# Refining an Antibody Fv Against Sporulation Protein YabP

Target, YabP from Eubacteriales: MLQESSRPVTAHKLEMQNRNHVDLTGITEVVSFDNKEIELETIEGAVRFAGEDLHVKRLTLEKGEVELEGRICEIIYHESRKEKTAGGVLSRLFG

Starting antibody Fv: VH: QITLKESGPTLVKPTQTLTLTCTVSGFSLTYYFVHWIRQPPGKALEWLGVIFGRGNTNYNAAFMSRLTITKDNSKNQVVLTMNNMDPVDTATYYCARIGDESLAFDYWGQGTLVTVSS VL: DIQMTQSPSSLSASVGDRVTITCKASQDISDDLAWYQQKPGKAPKLLIYDATSRETGVPDRFSGSGYGTDFTFTISSLQPEDIATYFCQQYYSSSFTFGQGTKLEIK

The site consisted mainly of strands, in two stretches of YabP: E29–D34, with nearby E41, and D53–E62. It offered hydrophobic side chains, including V30, F33, L59 and L61, alongside charged ones such as K57 and R58. Numbering is sequential along each chain.

All structures and outcomes were computed rather than measured, with each effect reflecting how a modelled interface was rated. Each variant was built on and compared with the template, the best design so far, and only improvements were carried forward.

## 1. Heavy-chain Y31->F

Heavy-chain Y31 in CDR-H1 rested against target L61 and E62. Its replacement by phenylalanine was predicted to be neutral. The new ring kept both contacts, suggesting that the hydroxyl contributed little.

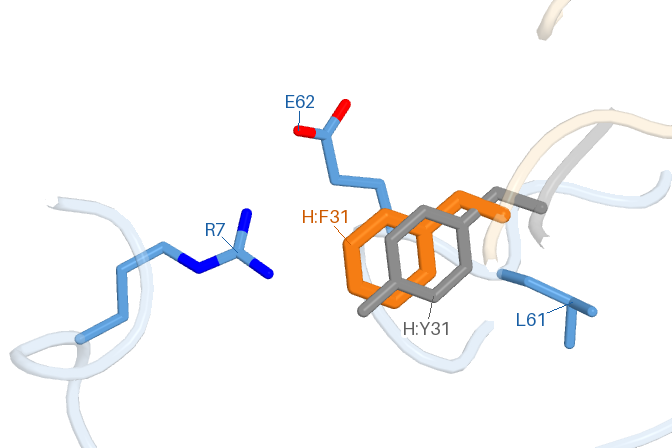
Heavy-chain Y31->F, with the old side chain gray, the new one orange, and target R7, L61 and E62 blue. These views use one predicted model apiece and draw its polar contacts as dashes; the text counts only contacts that most of the models share.

## 2. Heavy-chain Y32->H; light-chain S30->R and Y92->K

Light-chain Y92 lay against target H55, while heavy-chain Y32 and light-chain S30 grazed target E62 and E69, respectively. This variant was predicted to bind worse. Light-chain R30 and K92 formed salt bridges with target E69 and D53, but light-chain D32 lost its packing against target K57 and approached E69. That repulsion and lost packing may have outweighed the gains.

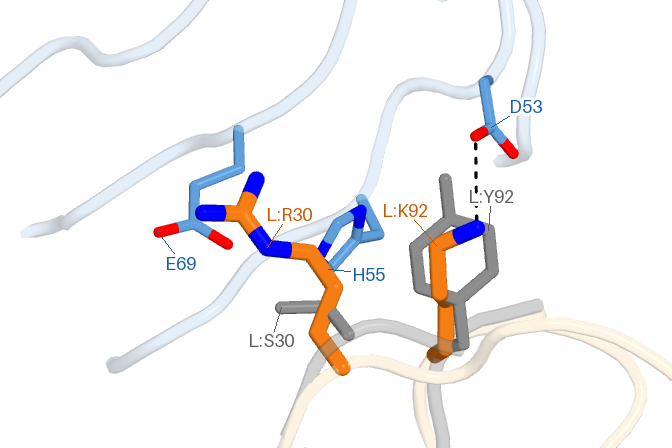
Light-chain Y92->K and S30->R with target D53, H55 and E69.

## 3. Heavy-chain G53->Y; light-chain S30->N and S94->K

Light-chain S94 contacted target F33 and D34; heavy-chain G53 and light-chain S30 only brushed target E29 and E69. Together, the replacements were expected to hurt. No reliable binding arrangement emerged, so crowding by the larger side chains remained a conjecture.

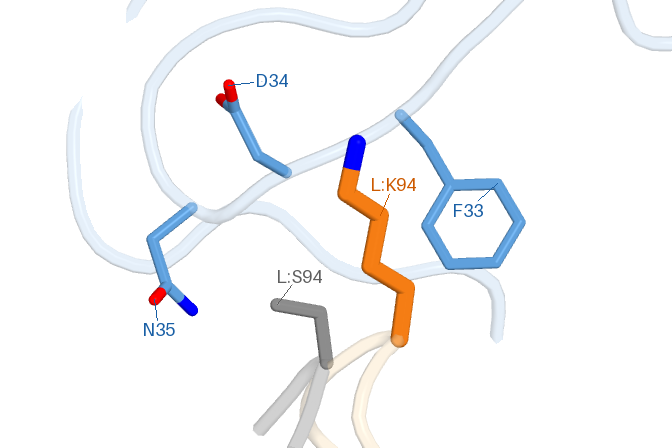
Light-chain S94->K with target F33, D34 and N35.

## 4. Heavy-chain D100->S and S102->P; light-chain Y92->I

Heavy-chain D100 hydrogen-bonded through its backbone to target T60, heavy-chain S102 grazed target K57, and light-chain Y92 met target H55. The combination was predicted to be neutral. The antibody shifted, pairing the backbones of heavy-chain S100 and target L59 and placing light-chain I92 against target N35 and H55. Lost CDR-H2 contacts with target V31 and F33 plausibly cancelled these gains.

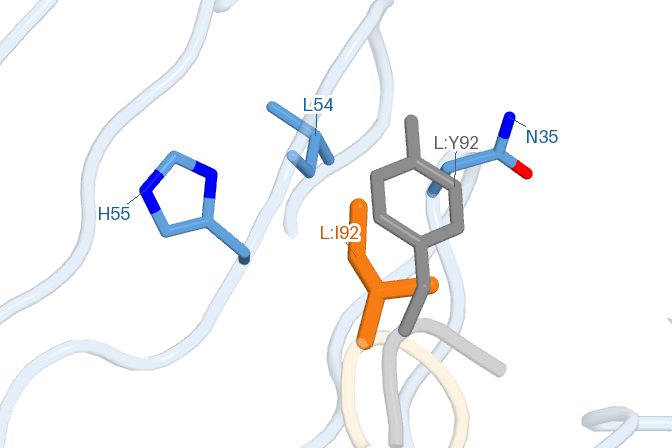
Light-chain Y92->I with target N35, L54 and H55, the old binder overlaid on the new pose.

## 5. Heavy-chain S102->Q

Heavy-chain S102 in CDR-H3 made marginal contact with target K57. Glutamine here was predicted to be deleterious. It found no stable partner, and heavy-chain R54 and D100 lost contacts with target E29 and T60. The longer side chain may have disturbed how the loops sat.

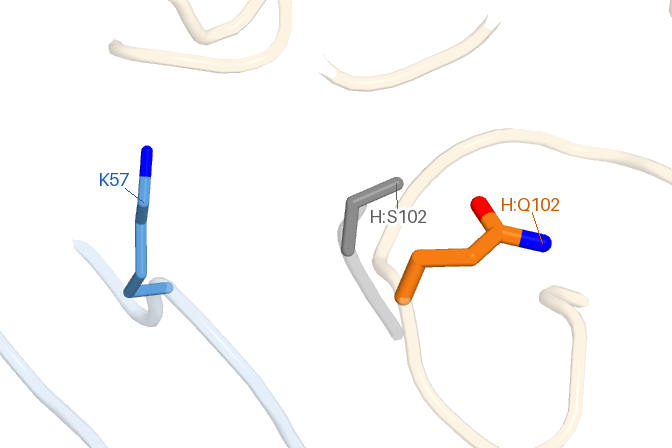
Heavy-chain S102->Q with target K57.

## 6. Heavy-chain Y32->K; light-chain D31->F and S93->T

Light-chain D31 formed a salt bridge with target K57, whereas heavy-chain Y32 and light-chain S93 skimmed target E62 and N35. Worse binding was predicted. The complex could not be modelled confidently, although removing an acidic partner of K57 was a plausible cost.

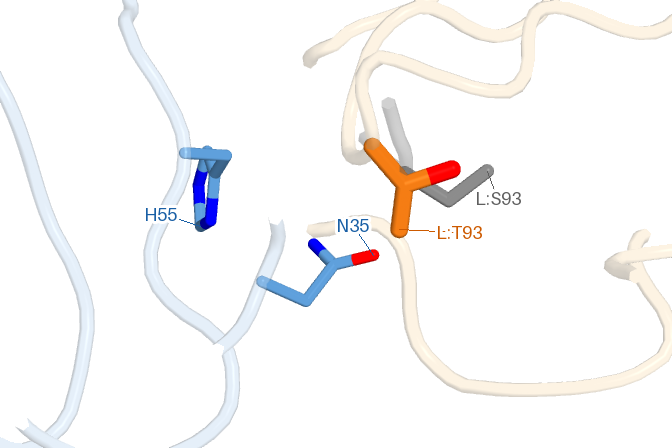
Light-chain S93->T with target N35 and H55, the variant overlaid on the template's pose.

## 7. Heavy-chain Y31->F, F52->L and S102->T

Heavy-chain F52 in CDR-H2 leaned on target V30 and F33. Heavy-chain Y31 met target L61 and E62, and S102 grazed target K57. The variant was predicted to bind better and became the template.

Heavy-chain L52 now lay along target V31, S32 and F33, while heavy-chain G53 and N58 gained hydrogen bonds to the backbones of target V30 and F33. Contacts at the other replaced positions were unchanged. The smaller leucine may have let CDR-H2 settle against the strand, though its effect was not isolated.

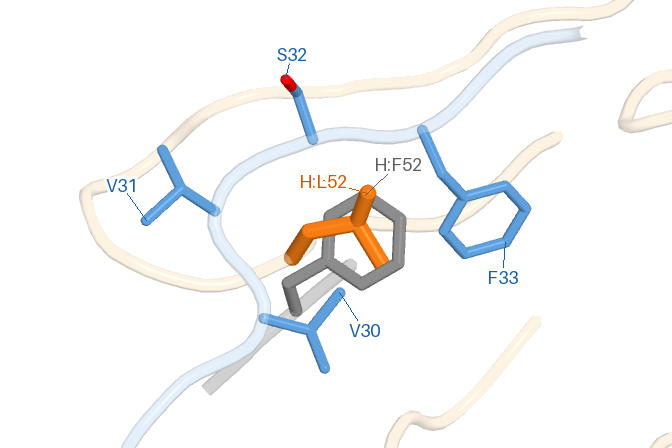
Heavy-chain F52->L with target V30, V31, S32 and F33.

## 8. Heavy-chain L52->I, G53->Y and N56->I

Heavy-chain L52 covered target V31–F33, and G53 and N56 hydrogen-bonded to the backbones of target V30 and V31. Replacing all three was predicted to be strongly deleterious. No dependable pose was obtained. Isoleucine could not reproduce asparagine's side-chain hydrogen bond, and tyrosine may have obstructed the close approach that glycine allowed.

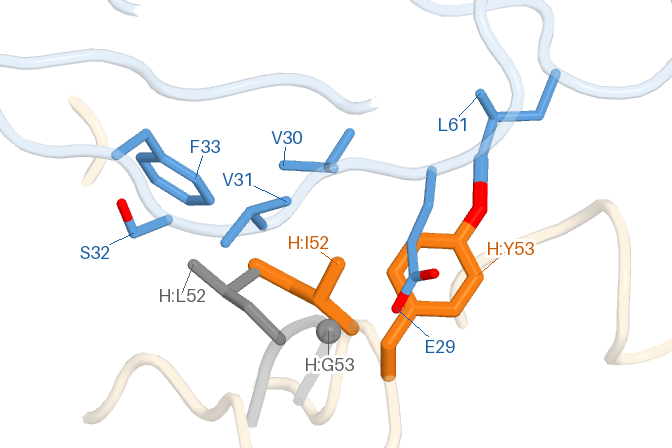
Heavy-chain L52->I and G53->Y with target E29–F33 and L61.

## 9. Heavy-chain R54->K and G99->I; light-chain D31->Q

Heavy-chain R54 and light-chain D31 formed salt bridges with target E41 and K57; heavy-chain G99 brushed target L59. The variant was predicted to bind far worse, and its placement was uncertain. Altered charge pairing or added bulk in CDR-H3 could have been responsible.

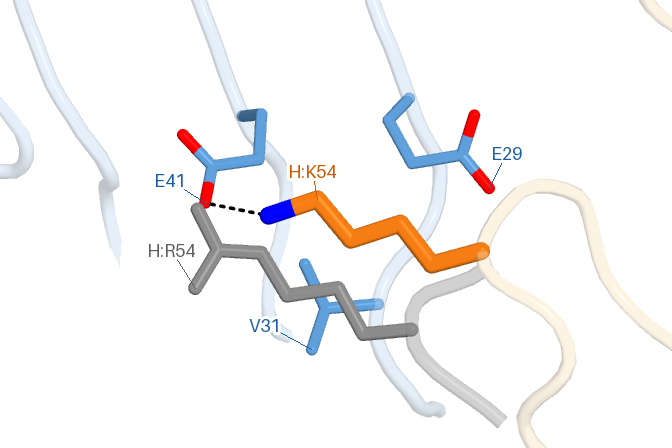
Heavy-chain R54->K with target E29, V31 and E41.

## 10. Heavy-chain E101->P

Heavy-chain E101 in CDR-H3 scarcely reached target K57 and R58, despite their complementary charge. Proline was expected to help and was carried forward. It rested against target R58 and made a backbone hydrogen bond with L59. Heavy-chain D100 also gained a hydrogen bond to target T60, and light-chain D50 a salt bridge with R58. Proline's ring restricts backbone rotation, so it probably held the loop in a shape suited to this strand.

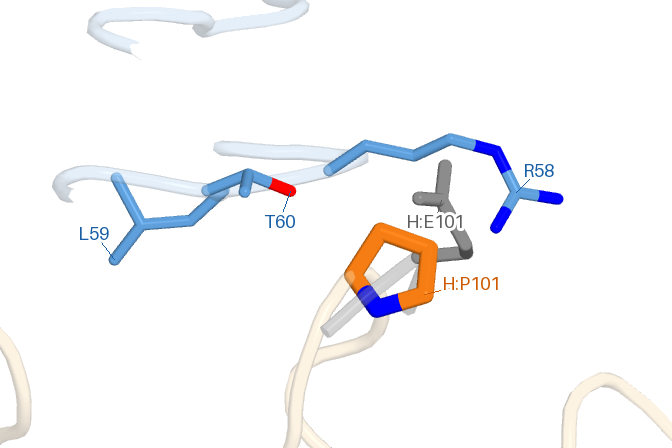
Heavy-chain E101->P with target R58, L59 and T60.

## 11. Light-chain Y92->G

Light-chain Y92 in CDR-L3 pressed against target H55. Removing its side chain was predicted to be deleterious. Glycine hydrogen-bonded to H55 through its backbone, but this apparently did not repay the lost packing and added flexibility.

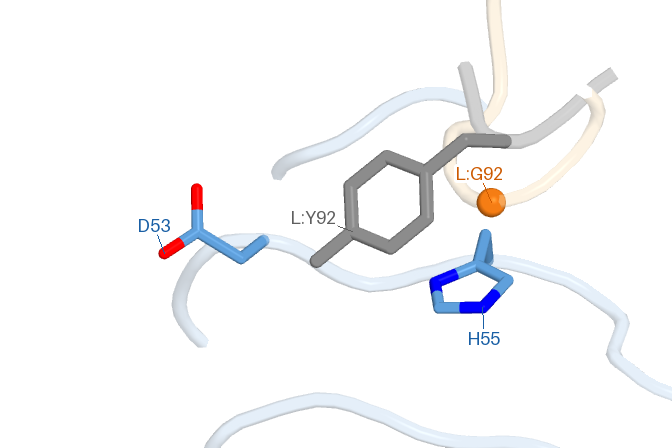
Light-chain Y92->G with target D53 and H55.

## 12. Heavy-chain F31->Y, N56->Y and N58->I

The two heavy-chain asparagines hydrogen-bonded to the backbones of target V31 and F33, while F31 contacted target L61 and E62. These replacements were expected to hurt greatly. Heavy-chain Y31 kept its partners and Y56 reached target E41, but both asparagine bonds disappeared, as did that between heavy-chain G53 and target V30. Losing this grip on the backbone was the likely cause.

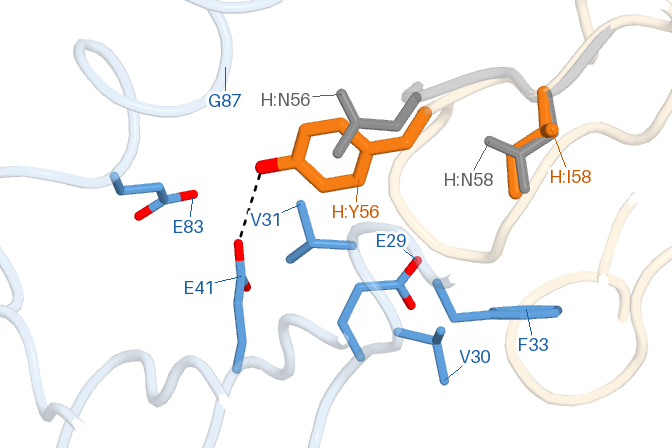
Heavy-chain N56->Y and N58->I with target E29, V31, F33 and E41, the old binder overlaid on the new pose.

## 13. Heavy-chain R54->L

Heavy-chain R54 lay against target V31 and paired with the charge of E41. With leucine there, the antibody was predicted to bind far worse. The pose shifted, L54 met target E29 instead, and heavy-chain F33 lost target V30 and L59. Arginine's reach and charge therefore seemed to position more than its own loop.

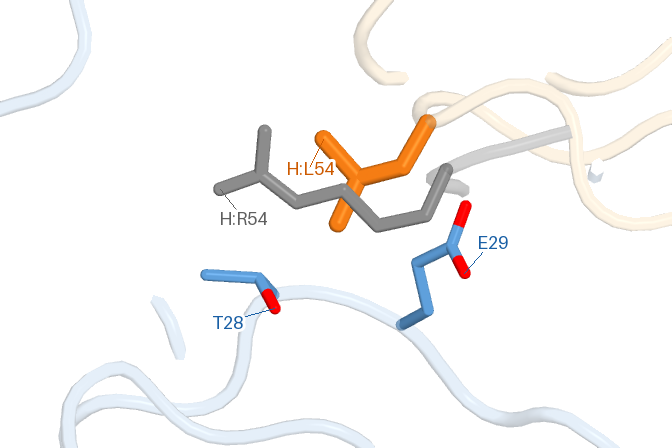
Heavy-chain R54->L with target T28 and E29, the old binder overlaid on the new pose.

## 14. Heavy-chain F31->W, G55->Y and P101->N

In the heavy chain, F31 touched target L61 and E62, P101 engaged target R58 and L59, and G55 had no lasting contact. The combination was predicted to be highly deleterious. Tryptophan retained both partners, but tyrosine found none and asparagine merely grazed target K57 and R58. CDR-H2 also lost its bonds to target V30 and E41, suggesting that two loops were disrupted.

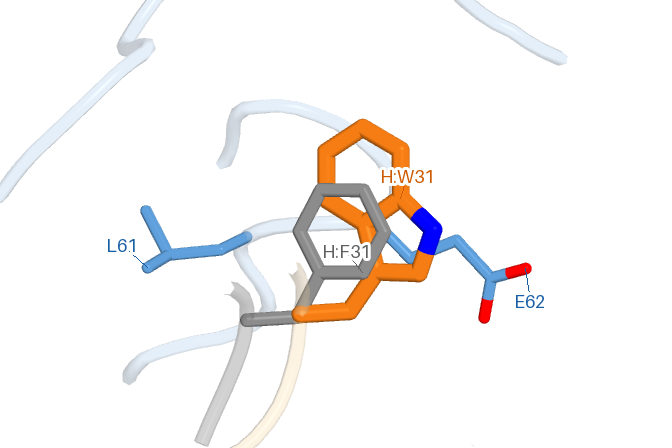
Heavy-chain F31->W with target L61 and E62.

## 15. Heavy-chain I98->Q; light-chain D50->E and F96->W

Light-chain D50 formed a salt bridge with target R58; neither heavy-chain I98 nor light-chain F96 touched YabP consistently. This set was predicted to be beneficial and entered the template. Light-chain E50 preserved the bridge, W96 reached target F33, and Y92 gained a hydrogen bond to target D53. Heavy-chain Q98 only brushed target L59. The larger tryptophan ring may have filled a gap, but no replacement could be credited alone.

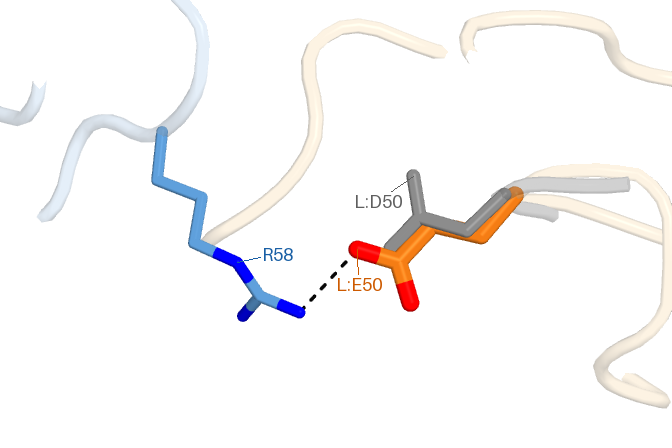
Light-chain D50->E with target R58.

## 16. Heavy-chain P101->N

Heavy-chain P101 sat against target R58 and shared a backbone hydrogen bond with L59. Asparagine was expected to hurt. It kept that bond and added one to target T60, but the packing against R58 and heavy-chain D100's bond to T60 were lost. Proline's shape and rigidity apparently mattered beyond the backbone bond.

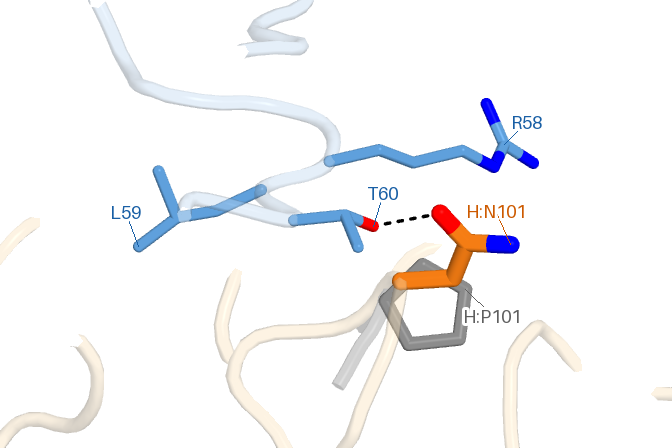
Heavy-chain P101->N with target R58, L59 and T60.

## 17. Heavy-chain F31->Y and L52->Q; light-chain Y92->T

Heavy-chain F31 contacted target L61 and E62, heavy-chain L52 lined target V31–F33, and light-chain Y92 engaged target D53 and H55. Much worse binding was predicted. In a shifted pose, heavy-chain Y31 retained only target E62, Q52 skimmed target V30 and V31, and light-chain T92 hydrogen-bonded to H55. Trading packing surfaces for polar groups probably loosened the fit.

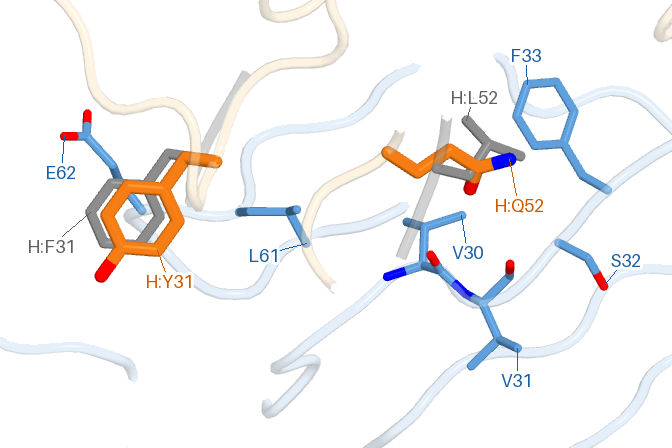
Heavy-chain L52->Q and F31->Y with target V30–F33, L61 and E62.

## What the predictions favored

Variant 15 was the best design and was predicted to bind far better than the start. It carried heavy-chain Y31->F, F52->L, I98->Q, E101->P and S102->T, plus light-chain D50->E and F96->W.

Final design: VH: QITLKESGPTLVKPTQTLTLTCTVSGFSLTFYFVHWIRQPPGKALEWLGVILGRGNTNYNAAFMSRLTITKDNSKNQVVLTMNNMDPVDTATYYCARQGDPTLAFDYWGQGTLVTVSS VL: DIQMTQSPSSLSASVGDRVTITCKASQDISDDLAWYQQKPGKAPKLLIYEATSRETGVPDRFSGSGYGTDFTFTISSLQPEDIATYFCQQYYSSSWTFGQGTKLEIK

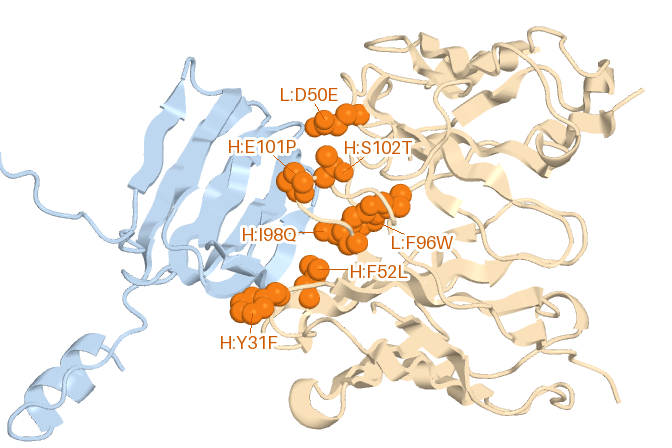
The final complex, with YabP pale blue, the antibody pale orange, and side chains differing from the start as orange spheres.

The predictions favored heavy-chain loops fitted closely to YabP's strands. CDR-H2 used leucine at 52 for packing, glycine at 53 and asparagines at 56 and 58 for bonds to the target backbone, and arginine at 54 for target E41. Heavy-chain P101 fitted target R58 and L59, while aromatic rings at heavy-chain 31 and 33 covered the hydrophobic surface around target L61.

In the light chain, the favored design had acidic residues at 31, 32 and 50 facing target K57 and R58, tyrosine at 92 against target D53 and H55, and tryptophan at 96 against target F33.

Single replacements argued most clearly against losing heavy-chain R54 or P101, placing glutamine at heavy-chain 102, or stripping the side chain from light-chain 92. Combined replacements also cautioned against bulky residues at heavy-chain 53, 55 and 56, and against adding salt bridges at the expense of existing packing.